# Minibinder design against a PrcB C-terminal domain-containing protein

The target is a PrcB C-terminal domain-containing protein from Paracoccaceae.

Target sequence: MRHGPLILGCLLGLAGCSYEIPDFLGREGAGTGAYQLRPDPPPEPVAIPLRDAVVDQGLYGLILRVYGVAPTQGYYAGDLLAENGGEPDAAGVLAYQLVAVPPDVVEAVGPTRTREIEAALFIPALALKKVKTVRITGADQVRTLRLP

Starting binder: GSYEVLSAMVQYVPSRNEDYIAAYLMDEEGRAYKVEVSYDLDTGIIYLEKARRLEDGEKEWVLRQRR

The predicted pose of the binder on its target:
Amino acid sequence: MRHGPLILGCLLGLAGCSYEIPDFLGREGAGTGAYQLRPDPPPEPVAIPLRDAVVDQGLYGLILRVYGVAPTQGYYAGDLLAENGGEPDAAGVLAYQLVAVPPDVVEAVGPTRTREIEAALFIPALALKKVKTVRITGADQVRTLRLP
Amino acid sequence: GSYEVLSAMVQYVPSRNEDYIAAYLMDEEGRAYKVEVSYDLDTGIIYLEKARRLEDGEKEWVLRQRR
């Protein structure tokens, strides 16, 4: 029997060259029969307990990777929500919140691996000109990363 | 047209019996996108949650991570 997680591997990893994905620029997205728009929006993302955050300096900008562990299984779509519209404040702090979409119903706690949340963000070099630190806020703690 | 999958992740959503899929894709013209879809395991319906075009710097980061 196939498990749900294996579907992506078959569609995207094994058959990437042979699988046709509709044009997402509006021609084949909504209403074409291959994809639908969800009639009800998912729950709003909520803050996730923070586990780790790392920064990789690149030629074109900064890669921010953030890891968290949700309170139960069933959380998904880990993301970094920008504060202050994605602009640094007067002290040069660029701030993000680690979030994920909660399950619709109460879920079991589950083993840690089912609760892991990852998010990544690329910050262009131009956006970093006035940035001294990056602050990541989780549900339980704050991590501050100083830029060179 | 067709798309190359640059990277992807899947998270099972038990409350909906769906797979949430976030993928970075590239078209034949070299334009890159981030796409988020949900696959309903009961019905086979694919919901498009989000899609956006990547800037060149973000595209280069994604390509570097594949190595």
């Amino acid at each position: 029997m196939r498990h749900g997680p294996l579907i992506l591997g078959c569609l995207l990893g094994l058959a990437g060259c042979s699988y046709e994905i509709p044009d997402f620029l509006g021609r084949e997205g909504a209403g074409t029969g291959a994809y639908q728009l969800r009639p009800d929006p998912p729950p709003e993302p909520v803050a996730i307990p923070l586990r780790d955050a790392v920064v990789d300096q690149g030629l074109y900008g900064l890669i921010l990777r953030v890891y968290g562990v949700a309170p139960t299984q069933g959380y998904y779509a880990g993301d970094l929500l920008a504060e202050n519209g994605g602009e640094p404040d007067a002290a040069g702090v660029l701030a993000y919140q680690l979030v994920a979409v909660p399950p619709d119903v109460v879920e079991a706690v589950g083993p840690t691996r089912t609760r892991e949340i990852e998010a990544a963000l690329f910050i262009p070099a131009l956006a970093l000109k006035k940035v001294k630190t990056v602050r990541i806020t989780g549900a339980d703690q704050v991590r501050t990363l100083r830029l060179p | 047209g067709s798309y190359e999958v640059l990277s992807a992740m899947v998270q099972y959503v038990p409350s909906r019996n769906e797979d949430y899929i976030a993928a970075y894709l590239m078209d034949e013209e070299g334009r890159a996108y981030k796409v988020e879809v949900s696959y309903d395991l009961d019905t086979g319906i694919i919901y498009l949650e989000k899609a956006r075009r990547l800037e060149d710097g973000e595209k280069e980061w994604v390509l570097r991570q594949r190595r």

Every structure here is computed, and every binding outcome is a prediction drawn from those structures rather than a measurement.

## The binder's strands

Round 1 introduces Y39Q and E49A into the starting binder, and predicted binding is essentially unchanged. In the third strand, position 39 loses its contact with target I7; in the fourth, alanine gives up the salt bridge to target R38. The binder shifts and appears to tolerate both losses, but the starting sequence remains the working design.

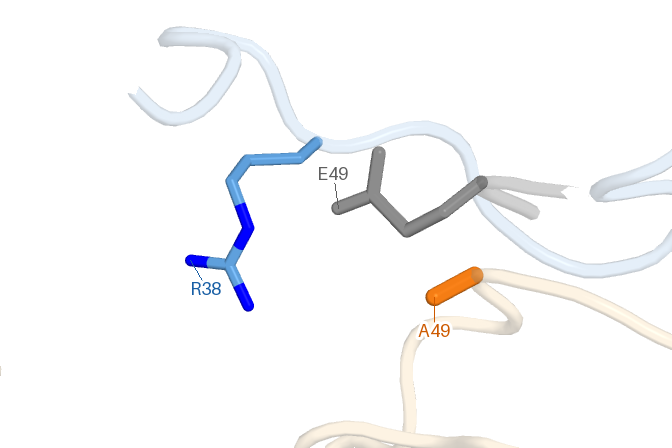
E49A beside target R38, with the old side chain in gray, the new one in orange and the target in blue. In every panel, a dashed line is a polar contact in that particular model; some don't hold up in repeat predictions, and the text doesn't count them.

M9F, in round 2, also leaves predicted binding about the same and is not kept. Neither methionine nor phenylalanine at this first-strand position holds a steady target contact, so the aromatic ring adds no evident interface.

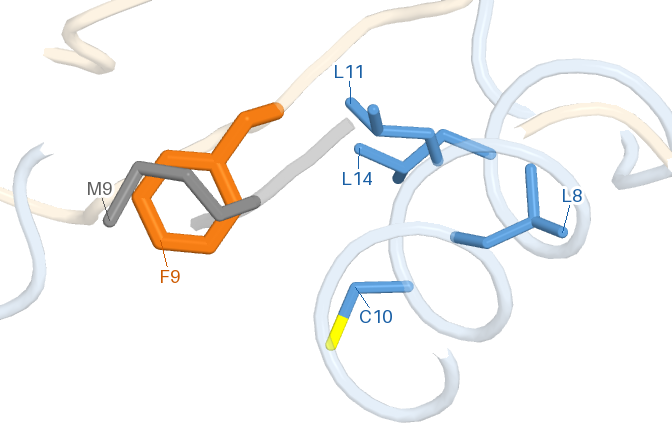
M9F with target L8, C10, L11 and L14.

Round 3 pairs A23I with I46A, and predicted binding is reduced. Binder A23, in the second strand, has no stable target contact, whereas I46, in the fourth, rests against target Y35 and forms a backbone hydrogen bond with target Q36. The mutant has no reliably modelled pose and is discarded. Alanine may weaken the packing that supports this strand pairing, or isoleucine at 23 may crowd the fold.

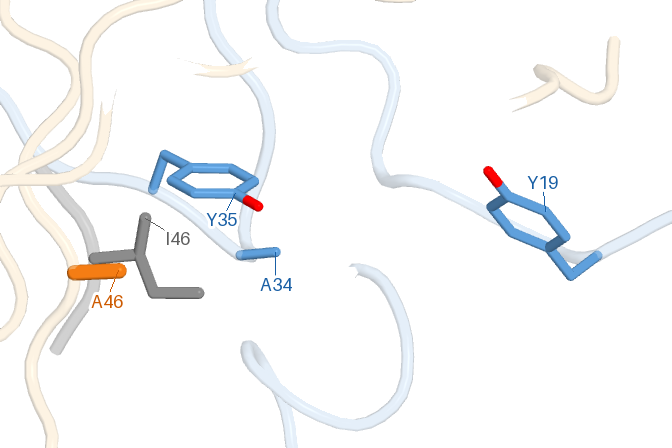
I46A with target Y19, A34 and Y35.

## The helix and a binder loop

With L41K and W61E in round 4, predicted binding is improved. The loop lysine abandons leucine's contact with target I7. In the helix, W61 touches only target I63, but its replacement lies against target G58, Y60, I63 and F122 and hydrogen-bonds to the backbone of target L59 and Y60. A carboxylate suits exposed backbone amides, which plausibly explains the gain, although the mutations are not tested separately and the pose shifts. Both enter the working design.

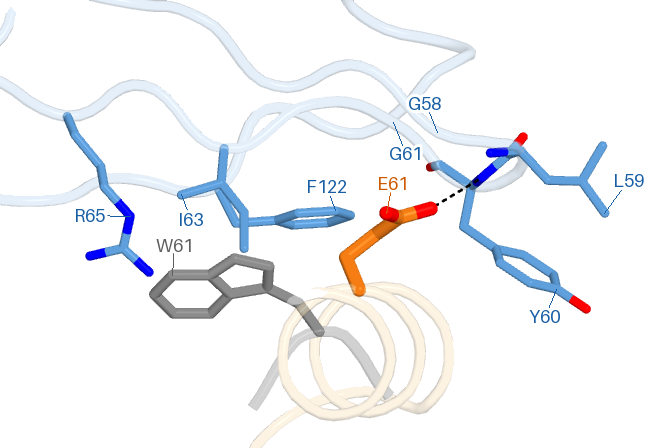
W61E with target G58, L59, Y60, G61, I63, R65 and F122.

Round 5 makes the single helix mutation Q65S, which improves predicted binding and is carried forward. Glutamine hydrogen-bonds to target D56 and R65 and touches target D56 and I63; serine retains only the bond to R65. These lost contacts do not explain the improvement. The shorter side chain may let the helix settle differently, since the pose moves and binder R16 gains packing against target Y76.

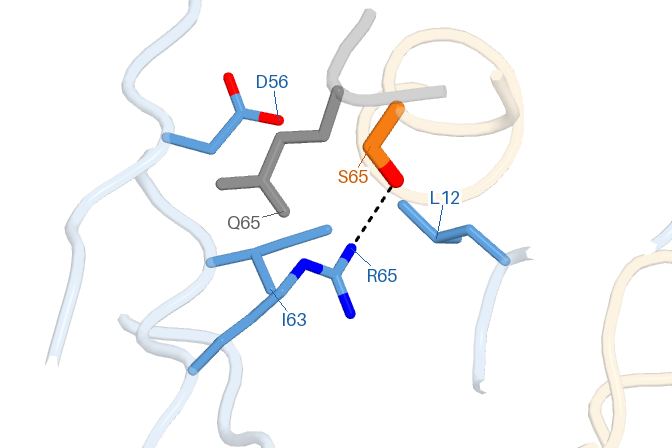
Q65S with target L12, D56, I63 and R65.

## The sheet near target F24 and Y35

Y47M, L48F and R67N together reduce predicted binding in round 6 and are dropped. In the fourth strand, methionine preserves tyrosine's contacts with target Q36 and R38. Phenylalanine at 48 keeps the backbone bond to target Q36 and the contact with target Y35, while exchanging target L37 for F24. Terminal position 67 has no steady partner either way. Such modest differences offer no clear cause.

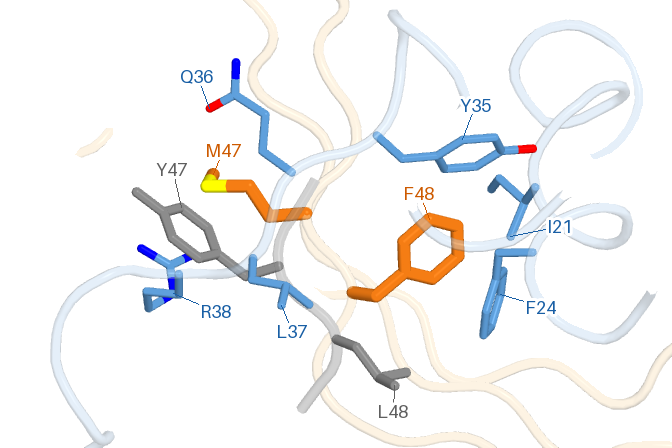
L48F and Y47M with target I21, F24, Y35, Q36, L37 and R38.

Round 7 combines A22Q, D27W and A51V, and predicted binding is improved. None of the original residues has a stable target contact. In the second strand, Q22 now meets target A77 and hydrogen-bonds to the backbone of target G78, while W27 lies against target F24; V51 stays unengaged. A polar group for the backbone and an aromatic partner for phenylalanine are both plausible contributors. All three mutations join the working design.

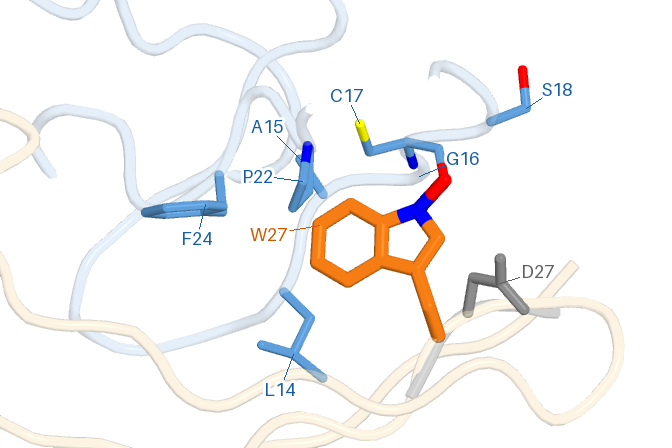
D27W with target L14, A15, G16, C17, S18, P22 and F24.

## The amino terminus and contacts near target R38

After Y3F and M9K in round 8, predicted binding is much as before. Position 3, in the amino-terminal loop, moves from target L14 to L11, L12 and A15. Lysine at 9 keeps methionine's contact with target E118 and adds a salt bridge, whose benefit may be offset by the cost of shedding water. Neither mutation is retained.

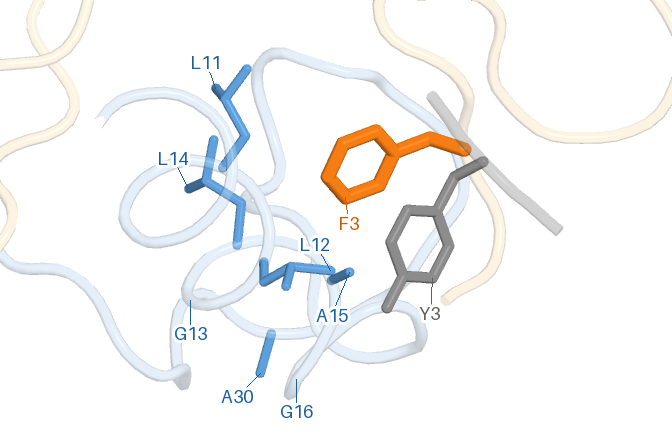
Y3F with target L11, L12, G13, L14, A15, G16 and A30.

Round 9 tests L25I with E49I, and predicted binding is sharply reduced. Isoleucine at 25, in the second strand, loses leucine's contact with target F24. At 49 it forfeits the salt bridge and only grazes target R38. Because that bridge is dispensable in round 1, albeit in an earlier design, its loss alone is an uncertain explanation. The pair is rejected.

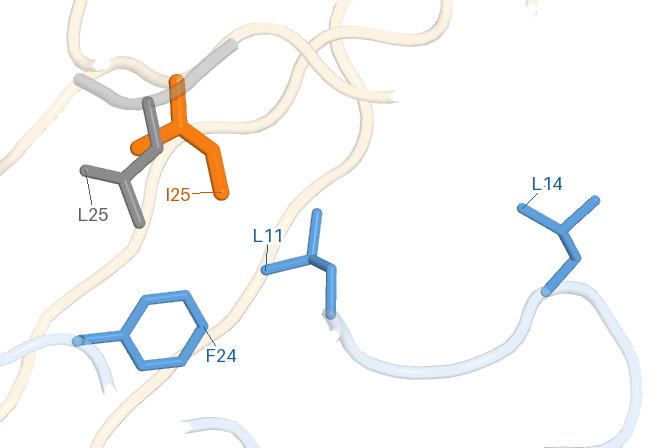
L25I with target L11, L14 and F24.

For G1M in round 10, predicted binding is effectively unchanged. Neither terminal residue engages the target steadily. The pose shifts and binder Y33 reaches target F24, but the mutation is not adopted.

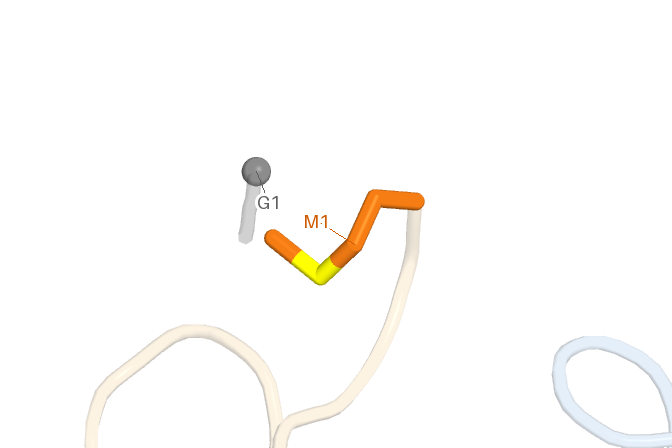
G1M, with the old binder laid onto the new pose and no target residue close enough to draw.

Round 11 brings E49L, G57Q and R64F, which greatly reduce predicted binding. Leucine still touches target R38 but cannot pair with its charge. In the helix, F64 loses arginine's salt bridge and backbone hydrogen bond to target D56. The binder takes a different pose, with F64 brushing target R27 and L37, and position 57 trading faint contacts with target Y60 and F122 for faint ones with G86 and Y96. Lost charge pairing or added bulk at 57 could displace the helix, and the set is discarded.

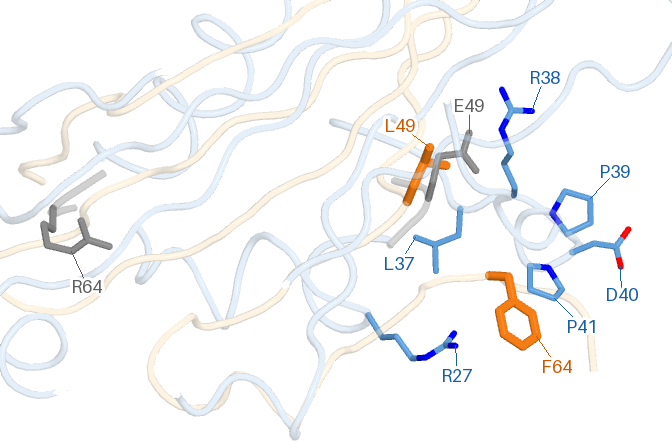
R64F and E49L with target R27, L37, R38, P39, D40 and P41, the old binder laid onto the new pose.

Y3F alone, in round 12, leaves predicted binding essentially unchanged and is not kept. The ring moves from target L14 to L11, suggesting that this loop needs neither the hydroxyl nor one particular leucine partner.

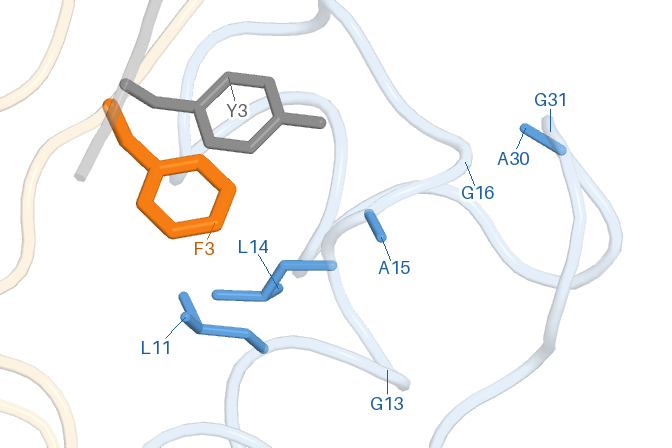
Y3F with target L11, G13, L14, A15, G16, A30 and G31.

## Target Y76 and the helix site

In round 13, V13K, R31Q and E61D produce a large reduction in predicted binding. First-strand K13 maintains valine's contact with target Y76 but brings positive charge close to target R38. Position 31, in the third strand, has no steady partner before or after. The shorter D61 still bonds to the target backbone but loses target I63, and binder R64 parts from target D56. Repulsion and a repositioned helix are both possible causes; none of the mutations is kept.

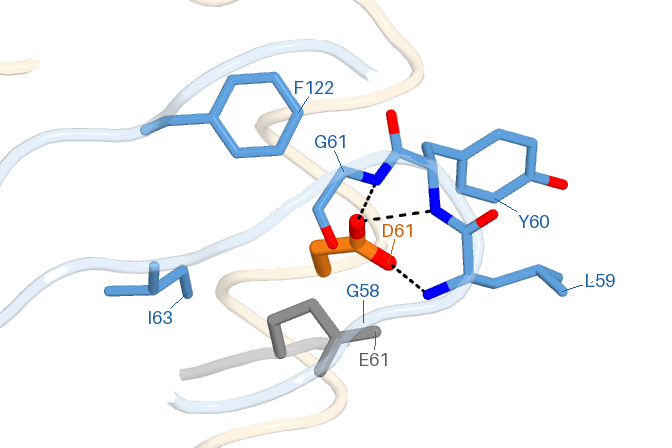
E61D with target G58, L59, Y60, G61, I63 and F122.

Predicted binding is also strongly reduced by P14E and L25F in round 14. The loop proline nestles against target Q73, G74 and E107, whereas glutamate ends up beside the like-charged target E118. F25 loses target F24, and in the shifted pose binder Q11 and V13 leave target Y76. Either mutation could be responsible, and both are dropped.

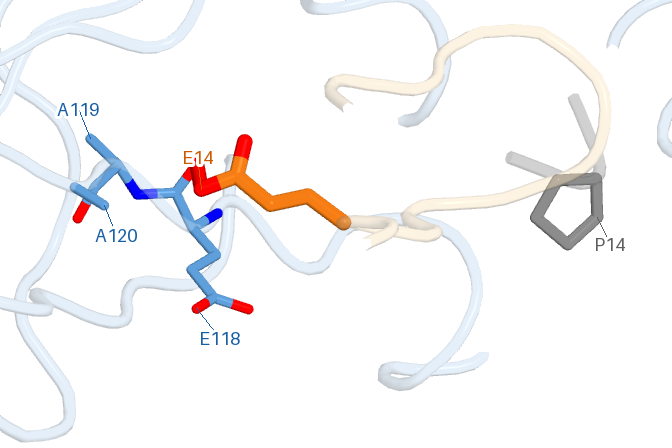
P14E with target E118, A119 and A120, the old binder laid onto the new pose.

Round 15 applies E4D and S38Y, and predicted binding is severely reduced. Loop position 4 lacks a stable target contact with either acid. In the third strand, S38 only skims target R38, while tyrosine reaches target Y76. Its bulk may push the binder aside, since binder P14, Q22 and E49 lose packing against target Q73, A77 and R38, respectively. The working design stands.

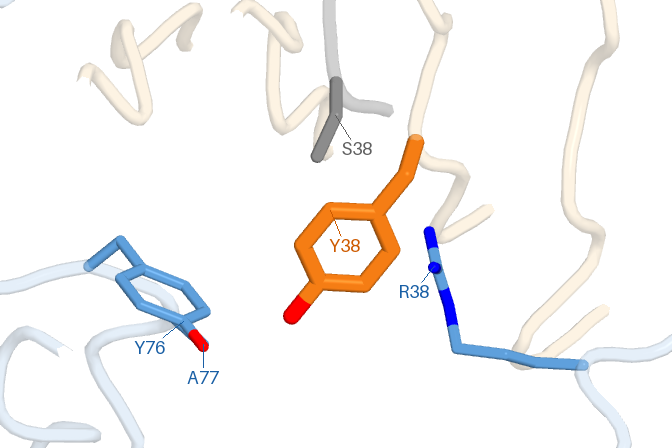
S38Y with target R38, Y76 and A77.

With Q11H in round 16, predicted binding is about the same. This first-strand histidine keeps the contact with target Y76, touches target I117 and hydrogen-bonds to the backbone of target E116, while binder P14 loses target Q73. The exchange brings no net benefit and is not adopted.

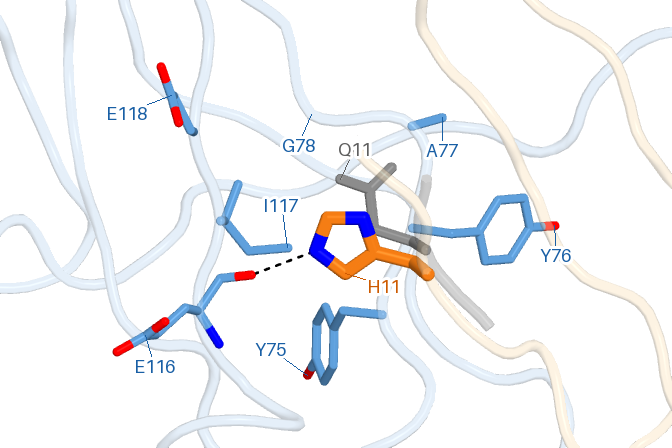
Q11H with target Y75, Y76, A77, G78, E116, I117 and E118.

## The interface as a whole

The best design is that of round 7, carrying A22Q, D27W, L41K, A51V, W61E and Q65S. Its interface is confidently modelled, and predicted binding is greatly improved over the start.

Final binder: GSYEVLSAMVQYVPSRNEDYIQAYLMWEEGRAYKVEVSYDKDTGIIYLEKVRRLEDGEKEEVLRSRR

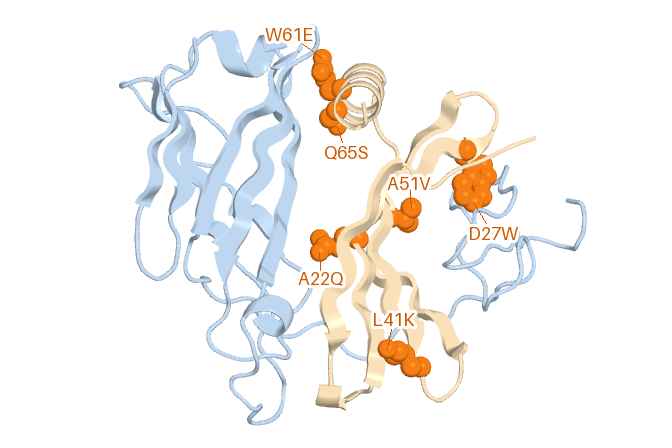
The final complex, with the target in pale blue, the binder in pale orange and side chains that differ from the start as orange spheres.

The predictions favor a binder strand paired with the backbone of target Q36, supported by aliphatic I46 and L48 against target Y35. Nearby, target F24 takes hydrophobic partners, including binder L25 and W27; both replacements of L25 lose that contact, though neither is tested alone. Around target G74 to G78, the favored binder offers uncharged V13 and Y20, proline at 14 and a hydrogen-bonding glutamine at 22. Binder E18 and E49 complement target R38, although the evidence that E49 is needed is mixed.

In the helix, the predictions favor glutamate at 61 for the backbone of target L59 and Y60, arginine at 64 for target D56, and a small serine at 65, the only improvement isolated to one mutation. They caution, from combined mutations, against like charges near target R38 or E118, bulk at binder 38 and trimming binder I46. Extra contacts from binder positions 3, 9 and 11 bring no predicted gain.